Student: A proline, with its rigid ring, sits in a loop at the site we are studying on 5-oxoprolinase subunit PxpB from Alphaproteobacteria.

The target's sequence is: MRGQELIVSAMGEAALLCETERPLNDADQRRYWAMARAAEAWPGVLEAIPGVNNLLVVYDPAAASAAAVERALREAWTDAVYQASESRLIEVPVIYGGELGMDLHGLAAHAGLSPEEVVRIHSEAEYTVYAVGAVPGFPYMAGLDPRLAWARRDVPRLRLEAGSIIIGGVQAGIMPVTTPSGWHSLGWTPMPFFDAAASPPALLVPGDRVRFTVEELRL

The starting minibinder, 63 residues long, is: SGEEEEAKRRFWELYDKLAKGEITEDEEDELRYLFQYLMARDPKFERLSLIVFYAFRKKLRER

A model of the two together, with the target as the first chain:
């Protein structure tokens, strides 16, 4: 049966969520990227949005049935051709610590590491953007060293500044605009990640690679 | 808990406003806050993240 391992769930009356039981892995993530690209051509599909280890497909129920979209998703899962994409490396200068990196010492304590070691581990890793969220330009990135993993705050901060360099659970991220967030902030960058006047307006896209460089340490 | 149940009720109220294009900027900020609050407490809200993100993207495009 085509796409049998894919779990397809209704999300309201006009969207389907695709996932598997497998943990996050690079091969499946690239498959979701390929499926999203293919789905853009399907009749009645309004948008296909890769998430982290999943894919959301939004469709016009007047133009396509859920059953037809699900069938296409299962076929695409089986038939998806993983493309070696030409990824680019984006270097992001970071001021670690200080007022905008307010969680650096908390992470160090949580991980049983010095703040200097946290910065070294965080900045020496290479990250891959798996998904870009609807907080416009928000990159959900894979590649965070497990020693730095830290569950999101139970109570979100009311404001986390644009440019914050963040960790949430096992993911790394960058705050593209000032907004409420439960993610932990290690530092700050002056680089913009969203500009509504730009084309494209988001700096980062799925498949981009990111490396953080140490511009300054405020330990 | 009563706070969590209230947050869910308010979340869906605001989500409906967002979907209808009737949400204010203050309500939009409240919705983003509630979503982060609920994701920390209810794993089912992680599964909703993309549909919520889609609703925000749709609003942005209608400008």
């Amino acid at each position: 049966m085509r796409g049998q391992e894919l779990i397809v769930s209704a999300m309201g009356e006009a969207a389907l969520l695709c996932e598997t039981e497998r943990p996050l892995n690079d091969a499946d993530q690239r498959r979701y990227w390929a499926m999203a690209r293919a789905a853009e051509a399907w009749p009645g599909v309004l948008e296909a949005i890769p998430g982290v280890n999943n894919l959301l497909v939004v469709y016009d129920p007047a133009a396509a049935s859920a059953a037809a979209v699900e069938r296409a998703l299962r076929e695409a899962w089986t038939d998806a051709v993983y493309q070696a994409s030409e990824s680019r490396l984006i270097e992001v200068p970071v001021i670690y610590g200080g007022e905008l990196g307010m969680d650096l010492h908390g992470l160090a304590a949580h991980a049983g590491l010095s703040p200097e070691e946290v910065v070294r581990i965080h900045s020496e890793a290479e990250y891959t953007v798996y998904a870009v969220g609807a907080v416009p330009g928000f990159p959900y990135m894979a590649g965070l060293d497990p020693r730095l993993a830290w569950a999101r705050r139970d109570v979100p901060r009311l404001r986390l500044e644009a440019g914050s360099i963040i960790i949430g659970g096992v993911q790394a991220g960058i705050m593209p605009v000032t907004t409420p967030s439960g993610w932990h902030s290690l530092g700050w960058t002056p680089m913009p990640f969203f500009d509504a006047a730009a084309s494209p307006p988001a700096l980062l896209v799925p498949g981009d690679r990111v490396r953080f460089t140490v511009e300054e340490l405020r330990l | 808990s009563g706070e969590e149940e209230e947050a869910k009720r308010r979340f869906w109220e605001l989500y409906d406003k967002l979907a209808k294009g009737e949400i204010t900027e203050d309500e939009e900020d409240e919705l983003r806050y509630l979503f982060q609050y609920l994701m920390a407490r209810d794993p089912k809200f992680e599964r909703l993240s993309l549909i919520v993100f889609y609703a925000f993207r749709k609003k942005l495009r209608e400008r």

Tutor: That proline is the target's P156. Every structure and change in binding we discuss is computed, not measured. Each step edits the baseline, meaning the best design so far, and the starting design has no reliable pose on the target.

Student: Then we have no contacts for the binder's R47, in helix 3. What affinity change is expected for R47Y?

Tutor: A decrease, so arginine stays. The edit trades a positive charge for an aromatic ring, but the variant cannot be placed reliably either, so contacts offer no explanation.

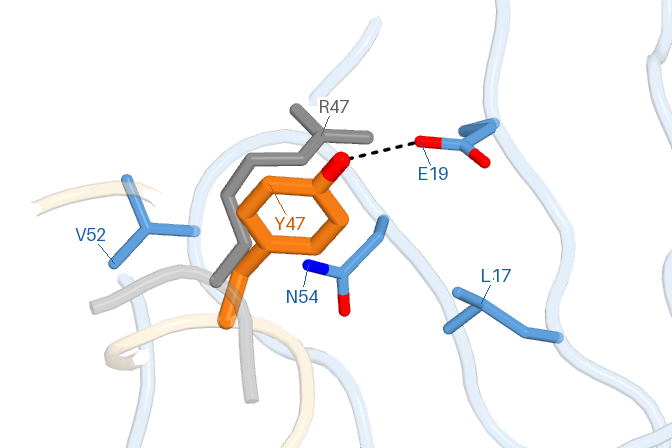
R47Y, with the old binder laid onto the new pose, shows the old side chain in gray, the new one in orange and target residues L17, E19, V52 and N54 in blue. Only one of the repeated predictions is pictured each time, with dashes for its possible hydrogen bonds; only those that persist from model to model count as bonds in the text.

Student: The binder's Y33, in helix 2, also has no known partners. Does Y33Q lose affinity?

Tutor: Yes, a loss is predicted, and the baseline stands. Glutamine is polar and lacks the ring, but with the pose still uncertain, the cause is open.

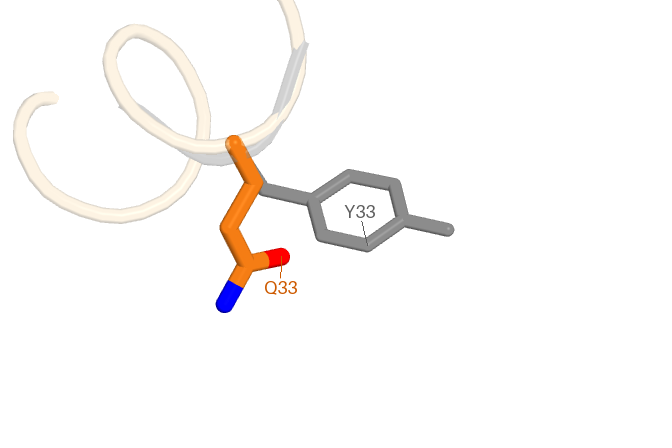
Y33Q is shown with the old binder laid onto the new pose and no target residue near enough to draw.

Student: With Y33V instead, would the binder hold on more firmly?

Tutor: No, less firmly, by the prediction. The short, branched valine brings no trustworthy pose to interpret, and tyrosine stays.

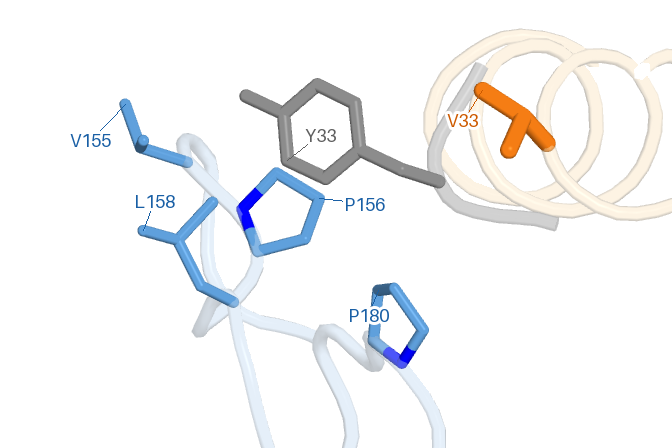
Y33V is shown beside target residues V155, P156, L158 and P180.

Student: Back at the binder's R47, I would like to know whether R47F is expected to keep, gain or lose binding.

Tutor: It is likely to lose binding, so the baseline is unchanged. The pose remains unresolved. Both aromatic replacements fare worse than arginine, which may mean that its charge or flexibility is useful.

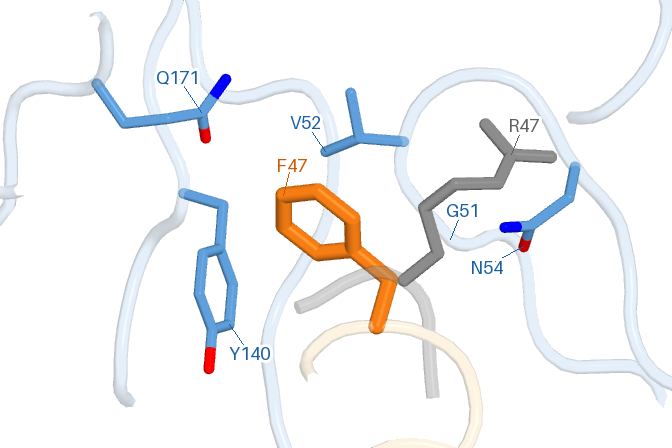
R47F, with the old binder laid onto the new pose, is shown near target residues G51, V52, N54, Y140 and Q171.

Student: The binder's L48, in helix 3, has no assignable contacts either. Does L48I hurt or help?

Tutor: It helps predicted binding, and L48I enters the baseline. There is now a pose to read, although I48 makes no consistent contact with the target. Moving the side chain's branch nearer the backbone might alter the binder's own packing, but the contacts do not explain the gain.

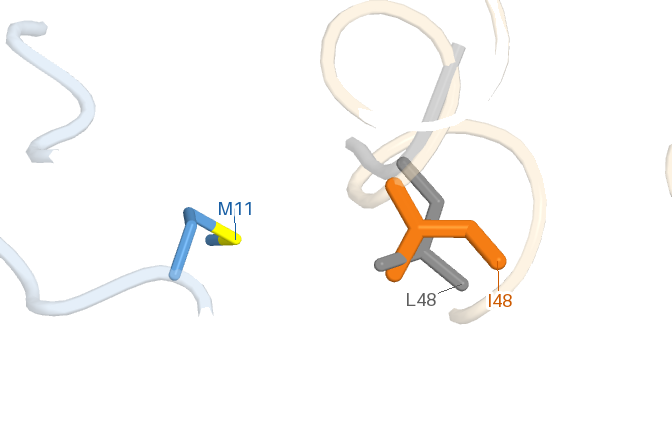
L48I is shown with target residue M11.

Student: In this baseline, the binder's Y33 rests against the target's P156, L158 and P180. What is the impact of Y33W on binding strength?

Tutor: Predicted strength is about the same, so tyrosine stays. Tryptophan keeps those partners, adds the target's V155 and forms a hydrogen bond to the backbone of P156. Aromatic faces pack well against proline rings, so either residue plausibly covers this patch adequately.

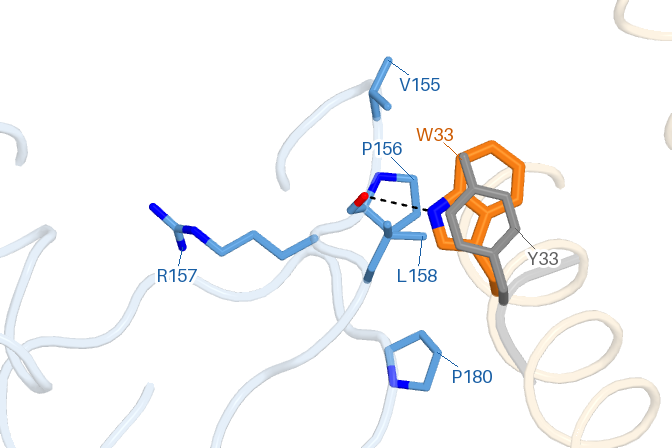
Y33W is shown among target residues V155, P156, R157, L158 and P180.

Student: The binder's Y54, in helix 3, lies against the target's strand residues E47, I49 and V58. How is affinity expected to change with Y54I?

Tutor: It falls sharply, and the edit is dropped. The variant has no dependable pose. Isoleucine is hydrophobic too, but it probably cannot span that strand surface as the longer, flat tyrosine does.

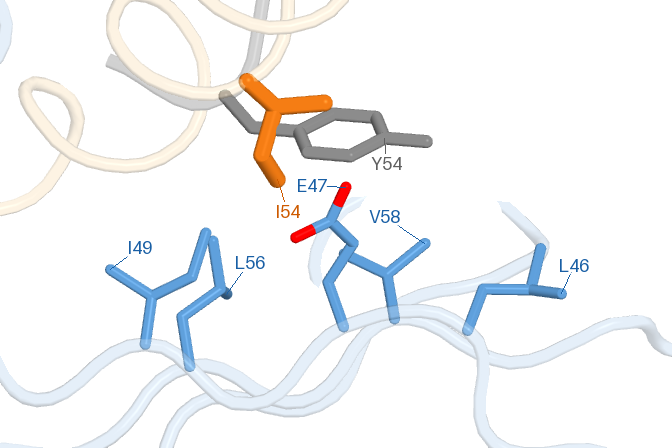
Y54I is shown with target residues L46, E47, I49, L56 and V58.

Student: Next door, the binder's F53 touches the target's G133 and A134. Does F53A lose affinity?

Tutor: No, it gains predicted affinity, and F53A is carried forward. Alanine still touches A134, and the binder's R57 gains a hydrogen bond to the backbone of the target's V132. A small side chain may let helix 3 settle closer to this stretch of backbone.

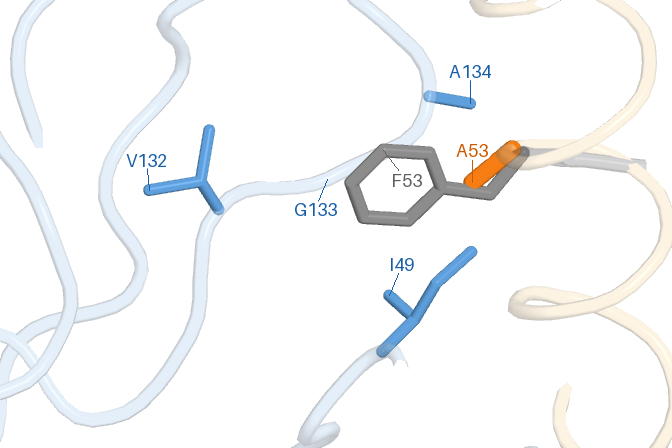
F53A is shown beside target residues I49, V132, G133 and A134.

Student: The binder's Y37, in helix 2, leans on the target's P156. Would Y37V give a firmer hold?

Tutor: No, the modelled hold is weaker, so tyrosine remains. Valine still reaches P156, but the binder's R41 loses its hydrogen bond to the backbone of the target's D154. The broad ring may seat this loop better than valine can.

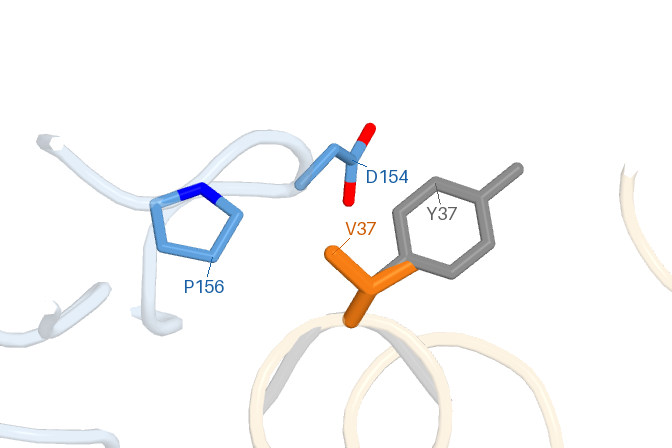
Y37V is shown with target residues D154 and P156.

Student: The binder's L50, in helix 3, nestles against the target's G51, L55 and L56. Should we expect L50R to keep, gain or lose binding?

Tutor: Expect a large loss, which leaves the baseline as it is. The binder can no longer be placed with confidence. The likely trouble is forcing a long, charged side chain into a close, nonpolar contact, where shedding its water is costly.

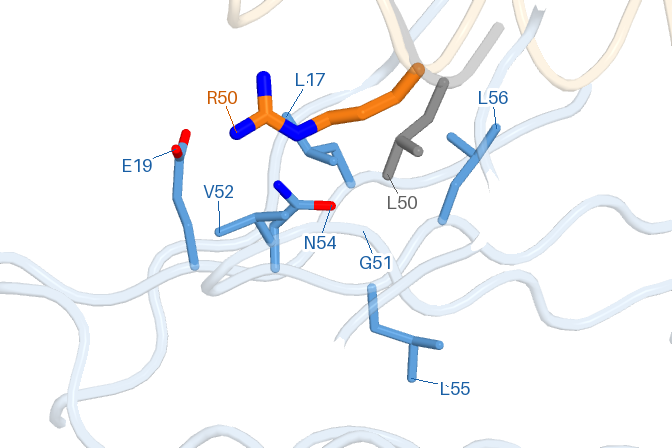
L50R is shown among target residues including L17, E19, G51, L55 and L56.

Student: The binder's A53 now touches just the target's A134. Tell me whether A53H hurts or helps.

Tutor: It hurts in the prediction, and alanine stays. Histidine reaches the target's I49, G133 and A134, and the binder's Q36 picks up the target's S181. However, the binder's R57 loses both its packing against I49 and its hydrogen bond to the target's V132 backbone. As with phenylalanine, a ring here seems to obstruct a useful neighbour.

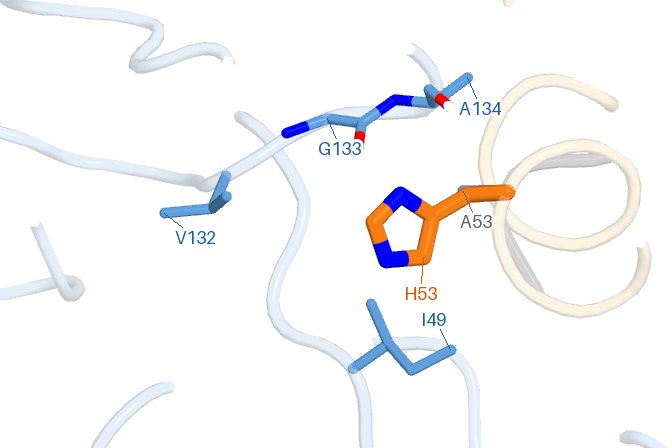
A53H is shown beside target residues I49, V132, G133 and A134.

Student: The binder's A40, in helix 2, only grazes the target's R153 and D154. What does A40V do to binding strength?

Tutor: Computed strength increases, and A40V joins the baseline. Valine packs against the target's R152 and D154. Even charged residues offer carbon surfaces, and the extra methyl groups probably fill a gap that alanine leaves beside them.

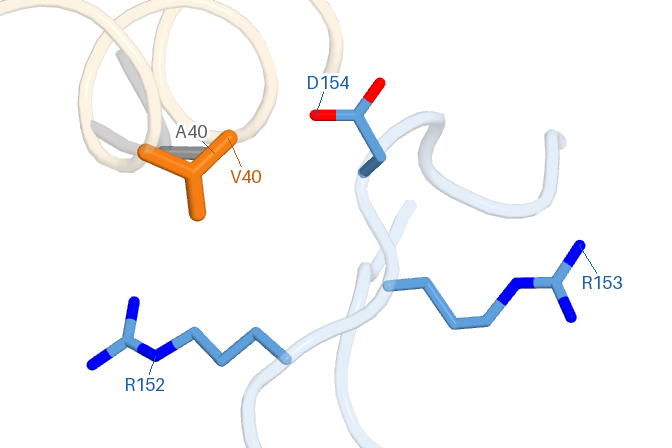
A40V is shown with target residues R152, R153 and D154.

Student: The binder's Y33 still covers the target's P156, L158 and P180. What affinity change is expected for Y33L?

Tutor: A large decrease, so tyrosine is kept. No reliable pose remains. Glutamine and valine also fare worse on the starting design, while tryptophan is tolerated on a later one. Together they suggest that this patch needs a broad aromatic face, and that being hydrophobic is not enough.

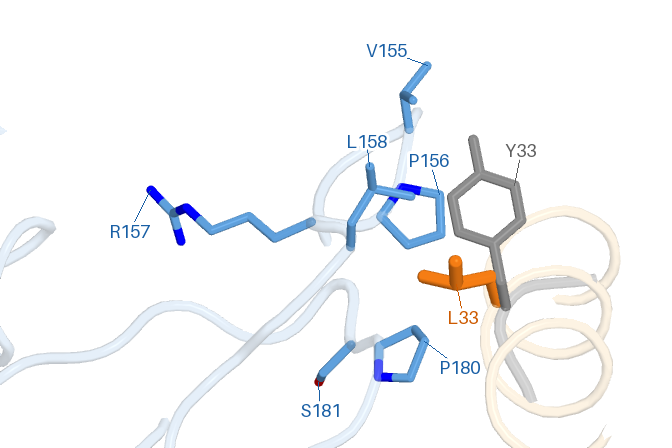
Y33L, with the variant laid onto the earlier design's pose, is shown near target residues including P156, L158 and P180.

Student: Returning to the binder's Y37, against the target's P156, does Y37R cost affinity?

Tutor: Yes, predicted affinity drops, and the baseline stands. Arginine still touches P156, but its neighbours rearrange. The binder's Q36 leaves P156 and forms hydrogen bonds to the backbone of the target's P180 and G182. The binder's R32 swaps its hydrogen bond to the target's A134 backbone for contact with T179, and the binder's V40 loses the target's R152. Since valine and arginine both reach the proline yet fare worse, the shape of tyrosine's ring probably matters.

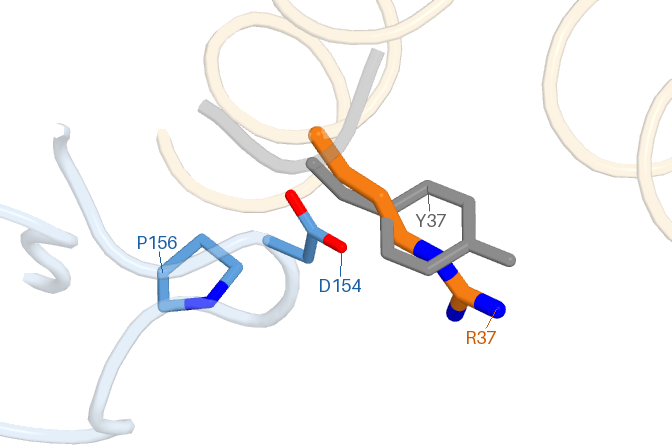
Y37R is shown with target residues D154 and P156.

Student: The binder's L60, near the end of helix 3, meets the target's F194. Is L60Y expected to keep, gain or lose binding?

Tutor: It is likely to keep it, and leucine stays in the baseline. Tyrosine contacts the target's P136 in place of F194, apparently exchanging one nonpolar contact for another of similar worth.

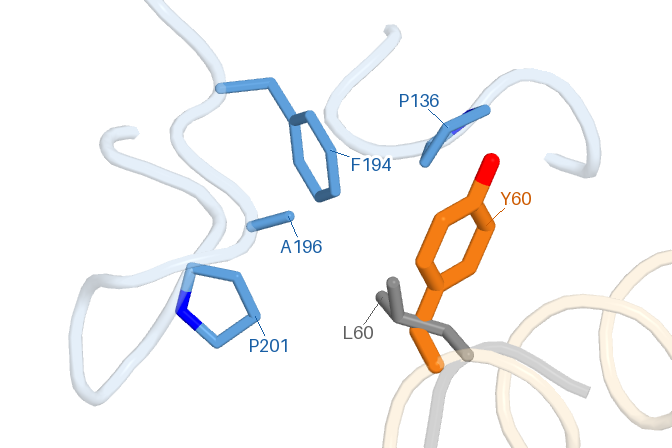
L60Y is shown among target residues P136, F194, A196 and P201.

Student: The binder's R32, in helix 2, forms a hydrogen bond to the backbone of the target's A134 and lies against V135. Would R32I make the binder hold on more firmly?

Tutor: Yes, more firmly in the model, and R32I is carried forward. Isoleucine packs against the target's V135, T179 and P180. Elsewhere, the binder's Q36 gains a hydrogen bond to the target's G182 backbone, while the binder's I51 and V52 meet the target's M11 and A134, respectively. A compact hydrophobic residue seems to suit this largely nonpolar patch, and better seating of both helices may outweigh the lost bond.

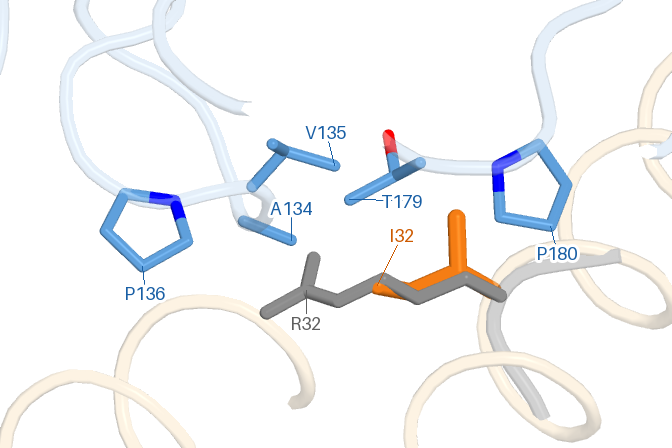
R32I is shown with target residues A134, V135, P136, T179 and P180.

Student: The binder's F35, also in helix 2, has no lasting contact with the target. Does F35L hurt or help?

Tutor: It helps predicted binding, so F35L enters the baseline. Leucine merely brushes the target's A134. Meanwhile, the binder's R47 loses a hydrogen bond to the target's S9, and the binder's F56 loses contact with A134. These changes do not account for the gain, though a smaller side chain might let the helices fit together differently.

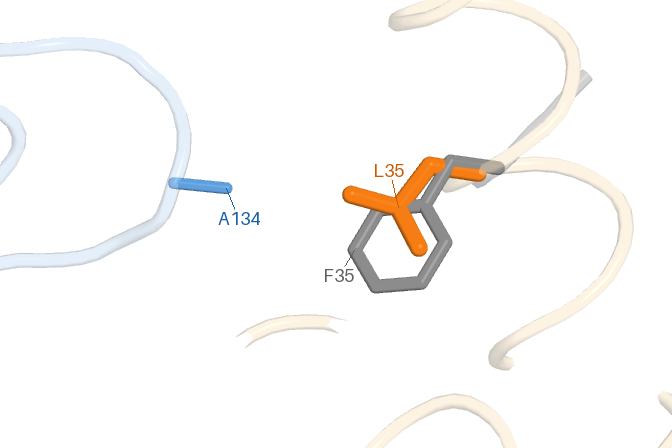
F35L is shown beside target residue A134.

Student: Which design comes out best overall?

Tutor: The one carrying R32I, F35L, A40V, L48I and F53A. It ranks far above the start, and its interface is predicted with confidence.

Its sequence is: SGEEEEAKRRFWELYDKLAKGEITEDEEDELIYLLQYLMVRDPKFERISLIVAYAFRKKLRER

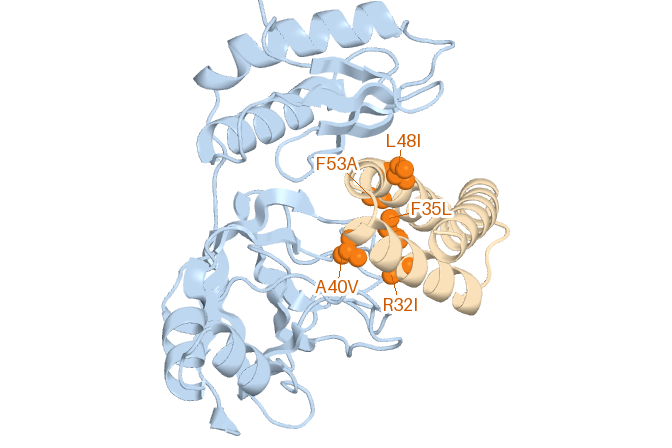
The whole final complex shows the target in pale blue and the binder in pale orange, with side chains that differ from the start as orange spheres.

Student: So what does this target want from a binder?

Tutor: On binder helix 2, the predictions favor aromatic rings against the target's loop prolines: tyrosine or tryptophan at 33, across P156, L158 and P180, and tyrosine at 37, on P156. They favor compact hydrophobic residues on either side, isoleucine at 32 and valine at 40. The binder's Q36 and R41 add hydrogen bonds to the target's backbone, though no edit tests them directly.

On binder helix 3, they favor leucine at 50 against the target's G51 and L56, and tyrosine at 54 over the target's E47, I49 and V58. Position 53 does best small, apparently leaving the binder's R57 room to reach the target's V132 backbone. In the final model, the binder's R47 forms a salt bridge with the target's E19, and the binder's R57 and R61 pair with the target's E47. Binder position 60 accepts leucine or tyrosine, while leucine at 35 and isoleucine at 48 are favored despite little direct contact.

Above all, the predictions argue against giving up the binder's rings at 33 and 54 or putting arginine at 50. They also disfavor valine or arginine at 37, and rings at 47 or 53.